# Fitting a minibinder to an ArnR1-like winged helix-turn-helix protein

How can a small helical protein cover a surface where greasy methionine, leucine and isoleucine side chains lie among charged ones? Shielding hydrocarbon from water is favorable, but burying an unpaired charge or crowding a neighbor is costly. The target posing this problem is an ArnR1-like winged helix-turn-helix domain-containing protein from Nitrososphaerota.

Target sequence, possibly one domain of the protein: MKNRSDIEVMASILRSATNGWEYKTSMMNTAAISHSQLIRYLAIGIEKELIEYSGTTGLYRTTESGVFYLRKYEQMVSMLPSVPEILDLEKDPDSPKSPDHVYSSVS

Starting minibinder, 68 residues long: DEAEAEEARKVFYDSLYKILVFPEDFPSREARVAFVRRELGRRIPDRKIRRFMLRTFRRMNELGLDPR

A model of the two together, with the target as the first chain:
Amino acid sequence: MKNRSDIEVMASILRSATNGWEYKTSMMNTAAISHSQLIRYLAIGIEKELIEYSGTTGLYRTTESGVFYLRKYEQMVSMLPSVPEILDLEKDPDSPKSPDHVYSSVS
Amino acid sequence: DEAEAEEARKVFYDSLYKILVFPEDFPSREARVAFVRRELGRRIPDRKIRRFMLRTFRRMNELGLDPR
């Protein structure tokens, strides 16, 4: 998937500022997004207290709530069904595995 | 098809973002399930795929998707 979802982009932004105070340009580069995209995600992240801003330094740092977001994201991704699993649903599971409907109920 | 399967995964990601970032809009497990069901219904034509994805989401919800 070439286009990343909002949850992936936000995770990249938060991850980039987890180890200390970080510049906007550094977060843009790490998350591979435009300045206008970053501003939108940061506005949401600050409002939701996932990341904090220092008006004195102009830098950003991921909060403990932002770290919790990252852990939840990782947990959920690990449980997401793969494309092959989804495609098997479309193949209609009506194929019998054995010819047991007439004679062989024991095996 | 493959495109629909990819869209189903995208619906899942998009929905999780809203739930994790705007938890006040989803005050209960049932509210989260209803939201995901609606988004799947809007974007995923195949009923079998919608059911599978919704069942997966319910399981995630039980295992720790609750907001803090």
């Amino acid at each position: 998937m070439k286009n990343r979802s909002d949850i992936e982009v936000m995770a990249s932004i938060l991850r980039s500022a987890t180890n200390g105070w970080e510049y906007k340009t550094s977060m843009m580069n790490t998350a591979a997004i435009s300045h206008s995209q970053l501003i939108r995600y940061l506005a949401i992240g600050i409002e939701k207290e996932l990341i904090e801003y220092s008006g004195t330094t102009g830098l950003y740092r991921t909060t403990e709530s932002g770290v919790f977001y990252l852990r939840k994201y990782e947990q959920m991704v690990s449980m997401l069904p793969s494309v092959p699993e989804i495609l098997d649903l479309e193949k209609d599971p009506d194929s019998p595995k054995s010819p047991d409907h007439v004679y062989s109920s024991v095996s | 098809d493959e495109a629909e399967a990819e869209e189903a995964r995208k619906v899942f990601y998009d929905s999780l973002y809203k739930i994790l970032v705007f938890p006040e809009d989803f005050p209960s497990r049932e509210a989260r399930v209803a939201f995901v069901r609606r988004e799947l219904g809007r974007r995923i034509p195949d009923r079998k795929i919608r059911r599978f994805m919704l069942r997966t989401f319910r399981r995630m919800n039980e295992l720790g998707l609750d907001p803090r």

The binder meets the target mainly through its first and third helices. Each mutant carries one change to the binder and is compared with the parent, meaning the best design so far. All structures and outcomes here come from computation, and none has been measured in the laboratory.

## 1. Position 17

What does proline in place of Tyr17 do? It is expected to reduce affinity, so the parent stays. From the first helix, the tyrosine rests against the target's Asp6, Ile7 and Met10, whereas the mutant cannot be placed reliably on the target. Proline removes both the aromatic ring and a backbone hydrogen-bond donor, so lost packing and a disturbed helix are both plausible causes.

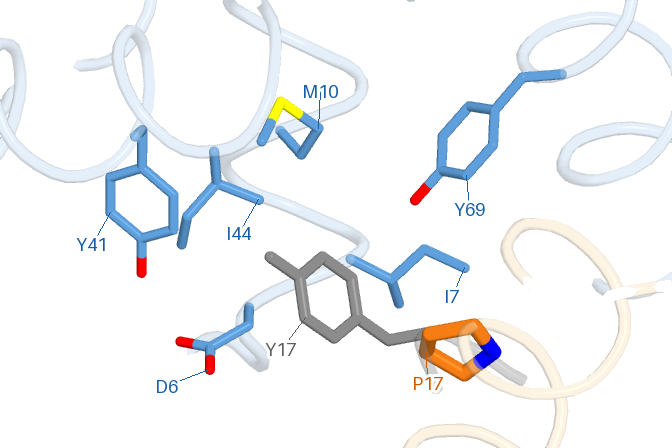
Proline (orange) in place of Tyr17 (gray), with target residues in blue, including Asp6, Ile7 and Met10. The close-ups each come from a single predicted structure, whose polar contacts are dashed; some don't hold up in repeat predictions, and the text doesn't count them.

## 2. Position 8

How does leucine in place of Ala8 fare? It is predicted to be very harmful and is dropped. The alanine, in the first helix, only grazes the target's Ile86, and with leucine no dependable bound arrangement emerges. Leucine suits helices well, so the likelier trouble is a lack of room for its bulk.

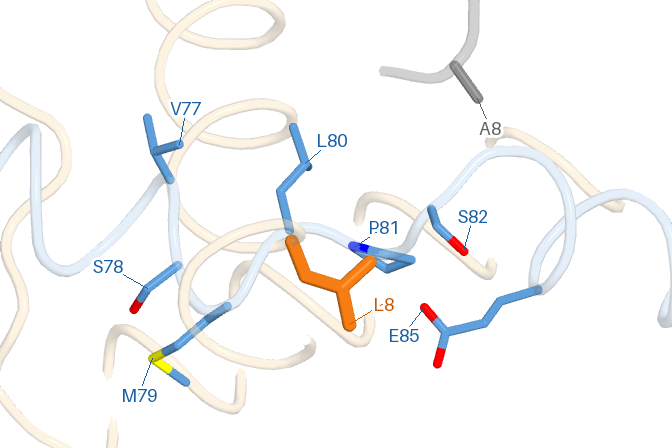
Leucine in place of Ala8, overlaid on the parent's pose, with target residues including Leu80, Pro81 and Ser82.

## 3. Position 68

What follows from glutamine in place of Arg68? This mutant outperforms the parent in silico and succeeds it. At the binder's tail, arginine just brushes the target's Phe68, and glutamine makes no lasting contact. A positive charge is gone, but the contacts do not explain the gain.

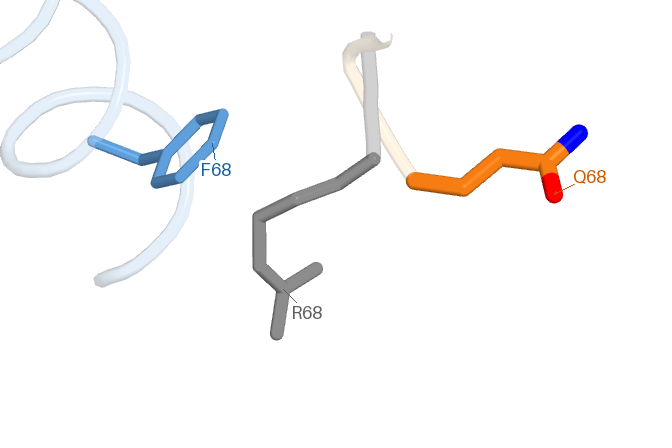
Glutamine in place of Arg68, near the target's Phe68.

## 4. Position 12

What is the effect of arginine in place of Phe12? Affinity is expected to fall sharply, and phenylalanine stays. Its ring extends from the first helix onto the target's Leu80, while the mutant's position on the target is uncertain. Arginine probably brings a charge into a nonpolar spot, with little to compensate for the water it must shed.

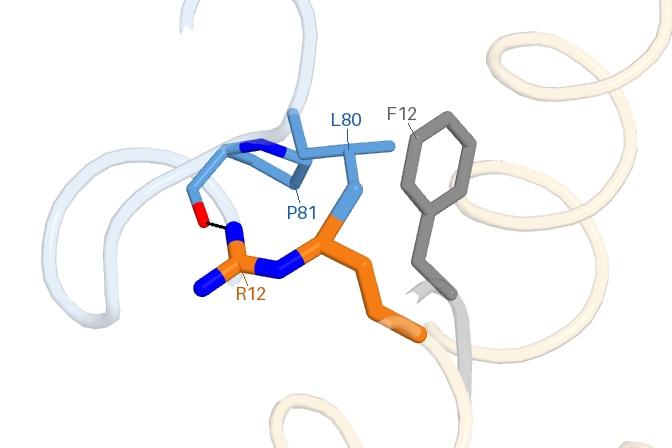
Arginine in place of Phe12, with the target's Leu80 and Pro81.

## 5. Position 64

What happens with isoleucine in place of Gly64? It is expected to enhance affinity greatly and is carried forward. Near the end of the third helix, glycine offers a backbone hydrogen bond to the target's Lys72. Isoleucine instead lies against the target's Lys72, Gln75 and Met76. Even lysine and glutamine have hydrocarbon stems, and covering these along with the methionine probably outweighs the hydrogen bond.

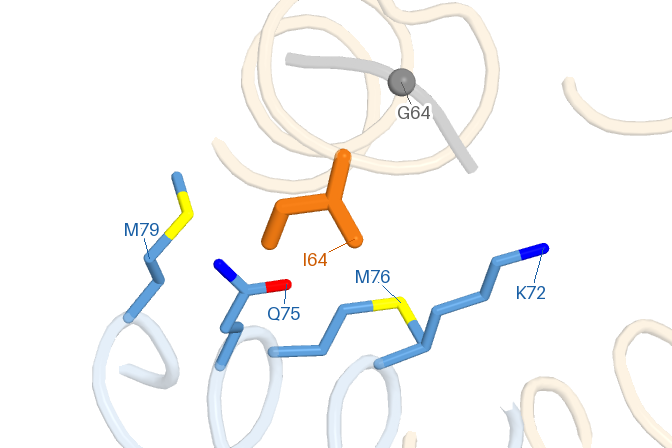
Isoleucine in place of Gly64, with the target's Lys72, Gln75, Met76 and Met79.

## 6. Position 16

How does phenylalanine in place of Leu16 compare? In silico it outperforms the parent by a wide margin and becomes the new parent. Either side chain reaches from the first helix to the target's Met76. Nearby, the binder's Met60 gains contact with the target's Leu80, while the binder's Leu20 and Leu65 lose touch with Met76. The broader ring may fill this space better, and aromatic rings pair well with methionine sulfur, though the contacts alone do not account for so large a gain.

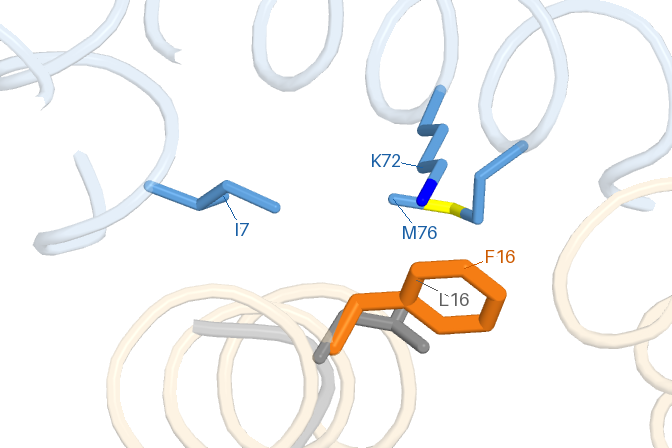
Phenylalanine in place of Leu16, with the target's Ile7, Lys72 and Met76.

## 7. Position 13

What comes of glutamine in place of Tyr13? The change is predicted to be harmful and is set aside. This first-helix tyrosine spans two stretches of the target, meeting Ser5, Ile7 and Glu8 in one and Tyr73, Met76, Val77 and Leu80 in the other. Glutamine keeps only Ser5, Ile7 and Leu80. Neighboring binder rings pick up contacts, but the binder's Met60 and Lys48 lose some. A slimmer, polar side chain apparently cannot replace the ring's broad surface.

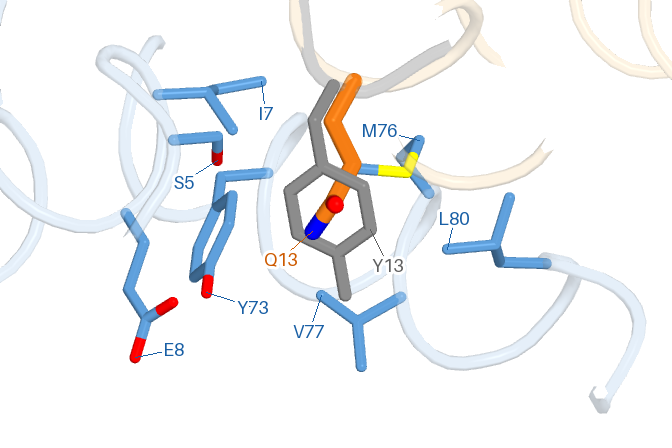
Glutamine in place of Tyr13, with target residues including Ile7, Tyr73, Met76, Val77 and Leu80.

## 8. Position 52

What does histidine in place of Phe52 do? Predicted affinity is about the same, so the parent stands. From the third helix, phenylalanine touches the target's Pro81 and Leu89. The smaller, more polar histidine retains only Leu89, suggesting that reaching Pro81 from here matters little.

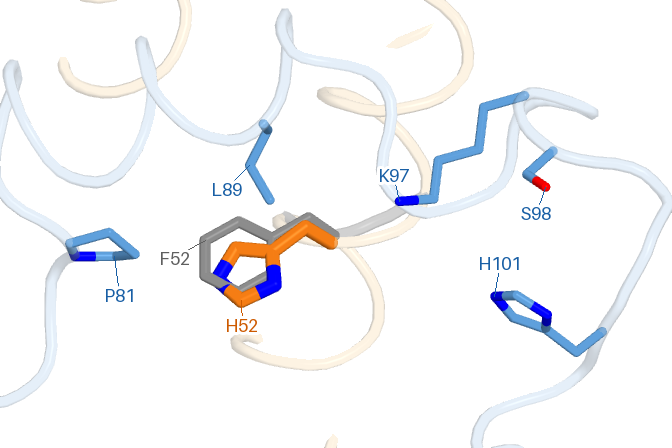
Histidine in place of Phe52, with target residues including Pro81 and Leu89.

## 9. Position 55

How does the design respond to methionine in place of Arg55? The change is predicted to be harmless but unhelpful, and is not kept. Neither side chain at this third-helix position holds on to the target, so the added nonpolar surface presumably has nothing to cover.

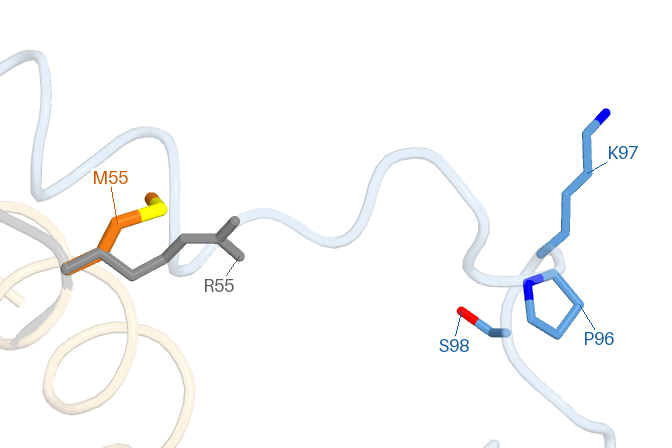
Methionine in place of Arg55, with the target's Pro96, Lys97 and Ser98.

## 10. Position 51

What about leucine in place of Arg51? The mutant roughly ties with the parent in silico, and arginine remains. This third-helix position makes no persistent contact with the target before or after, which probably explains why losing the charge has so little effect.

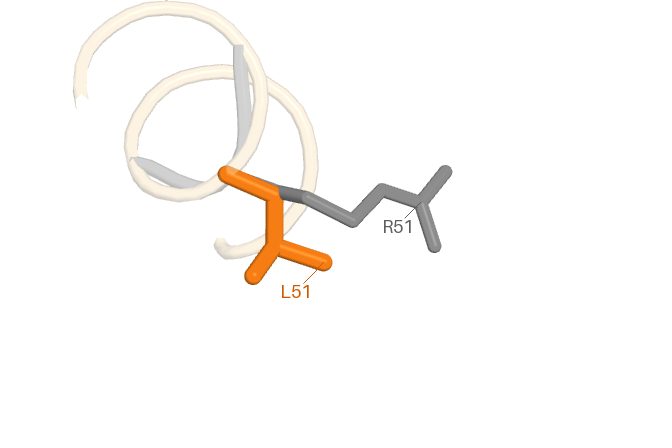
Leucine in place of Arg51, with the parent overlaid on the mutant's pose and no target residue near enough to draw.

## 11. Position 52

What results from tryptophan in place of Phe52? Affinity is expected to stay about level, and the parent is retained. The larger ring meets the target's Leu89 but not its Pro81, and the binder's Thr56 also loses that proline. All three rings tried here reach Leu89, which may be all this position needs to do.

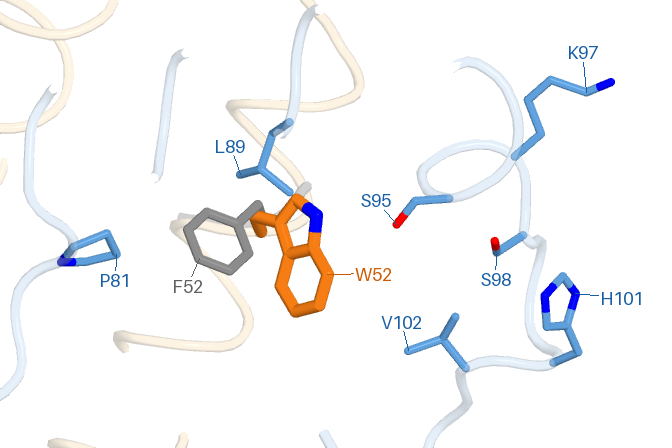
Tryptophan in place of Phe52, with target residues including Pro81, Leu89 and His101.

## 12. Position 56

How does leucine in place of Thr56 fare? It is predicted to be neutral and is not adopted. Threonine, in the third helix, sits against the target's Pro81, and leucine reaches Leu80 as well. However, the binder's Met53 loses the target's Pro81 and Ile86, and the binder's Lys48 loses its hydrogen bond to the target's Leu89 backbone. The gain and the losses may cancel.

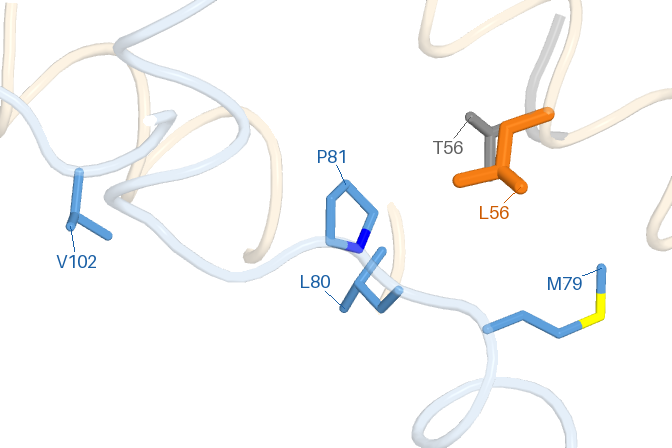
Leucine in place of Thr56, with the target's Met79, Leu80, Pro81 and Val102.

## 13. Position 64

What is the effect of valine in place of Ile64? The mutant underperforms badly in silico, so isoleucine stays. In the current parent, isoleucine touches the target's Met79 as well as Lys72, Gln75 and Met76. Valine, one carbon shorter, misses Met79. Elsewhere, the binder's Tyr13 loses the target's Ser5, although the binder's Phe16, Leu20 and Leu65 gain contacts. Since glycine also trails isoleucine, reach probably matters here, though the wider rearrangement may contribute.

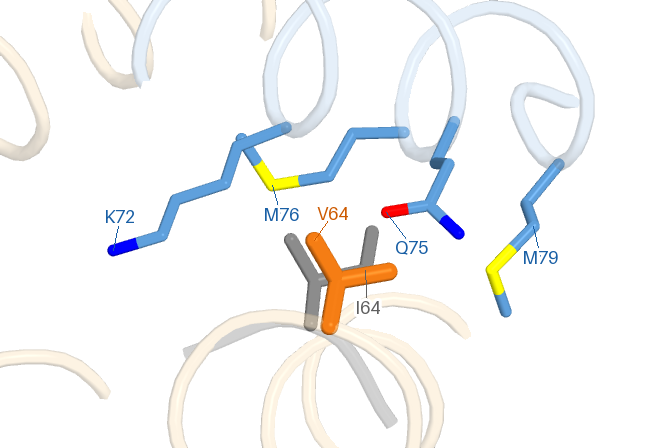
Valine in place of Ile64, with the target's Lys72, Gln75, Met76 and Met79.

## 14. Position 51

What happens with phenylalanine in place of Arg51? Little shift in affinity is expected, and the parent stands. Like arginine and leucine, the ring finds no steady partner on the target. This part of the third helix seems to lie outside the interface.

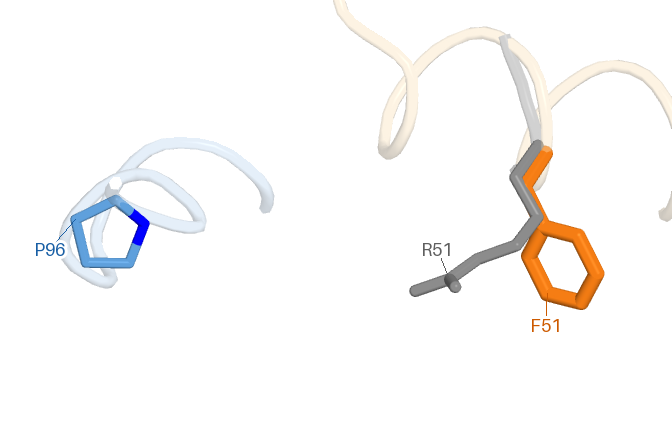
Phenylalanine in place of Arg51, with the target's Pro96.

## 15. Position 55

What follows from glutamate in place of Arg55? The charge reversal is predicted to be harmless, with no gain to carry forward. Glutamate engages the target no more than arginine does. Positive, neutral and negative side chains now fare alike here, suggesting that no important electrostatic pairing involves this position.

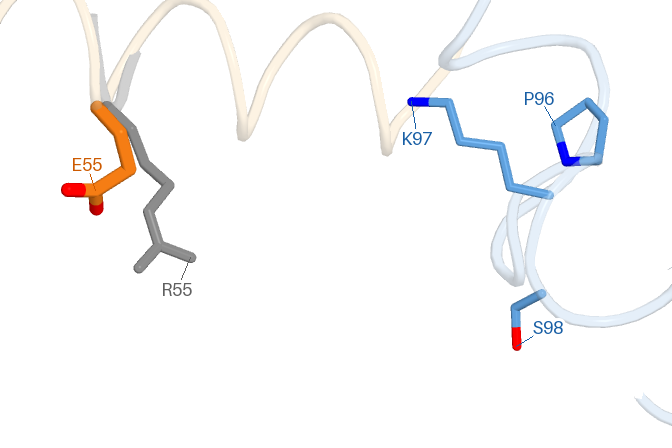
Glutamate in place of Arg55, with the target's Pro96, Lys97 and Ser98.

## 16. Position 24

How does asparagine in place of Glu24 compare? In silico it performs much like the parent, which is kept. The glutamate, in a binder loop, forms a salt bridge with the target's Lys48, and asparagine gives this up without a replacement. Salt bridges exposed to water often contribute little, because both charges are well solvated when apart, and that may apply here.

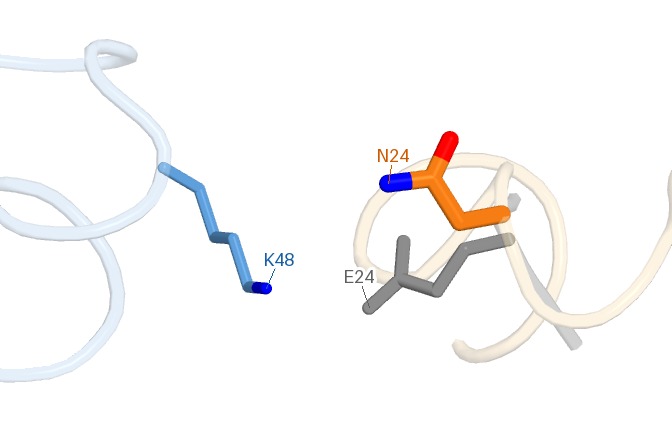
Asparagine in place of Glu24, with the target's Lys48.

## 17. Position 1

What does glycine in place of Asp1 do? It is expected to leave affinity essentially unchanged and is not retained. The binder's first residue hydrogen-bonds to the target's Glu90 through its backbone, so glycine can do the same. New contacts, from the binder's Lys48 to the target's Asp92 backbone and from the binder's Ile49 to the target's Leu89, bring no evident benefit.

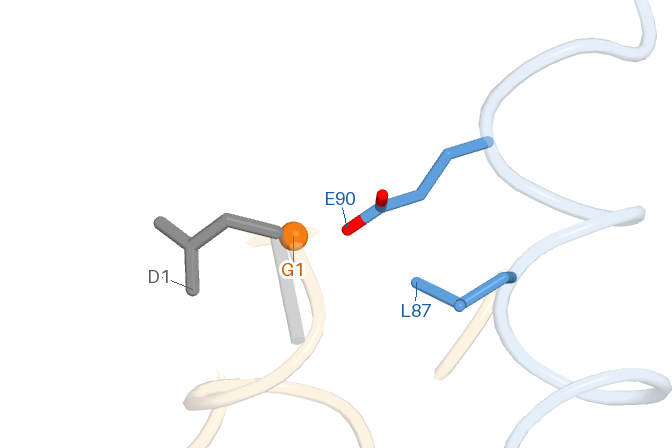
Glycine in place of Asp1, with the target's Leu87 and Glu90.

## What this target wants from a binder

The best design has phenylalanine in place of Leu16, isoleucine in place of Gly64 and glutamine in place of Arg68. It far outperforms the start in silico, and its interface is predicted with confidence.

Its sequence: DEAEAEEARKVFYDSFYKILVFPEDFPSREARVAFVRRELGRRIPDRKIRRFMLRTFRRMNELILDPQ

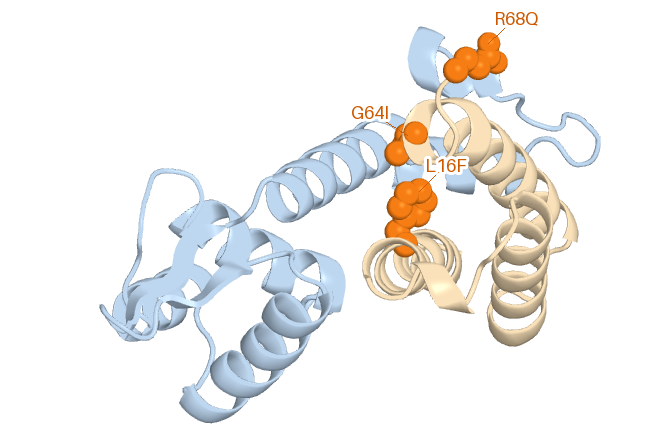
The whole final complex, with the target pale blue, the binder pale orange and side chains that differ from the start as orange spheres.

The predictions favor close nonpolar packing around the target's Met76, Met79 and Leu80. On the binder's first helix, that means aromatic side chains: Phe12 against the target's Leu80, Phe16 against Met76, Tyr13 bridging that region and Ile7, and Tyr17 over Asp6 and Ile7. On the third helix, they favor a hydrophobic side chain with isoleucine's reach at position 64. The binder's Met60 also covers the central patch, though its contribution is untested. Glutamine is preferred to arginine at position 68, for unclear reasons.

The edges appear more forgiving. Binder position 52 accepts each ring tried, and position 56 takes threonine or leucine. The changes at positions 1, 24, 51 and 55 make little predicted difference, even when a salt bridge is lost.

In the binder, the predictions argue against proline at position 17, leucine's bulk at 8, a positive charge at 12, trading the ring at 13 for glutamine, and shortening the side chain at 64. Added hydrophobic bulk seems to help only where it has both room to fit and target surface to cover.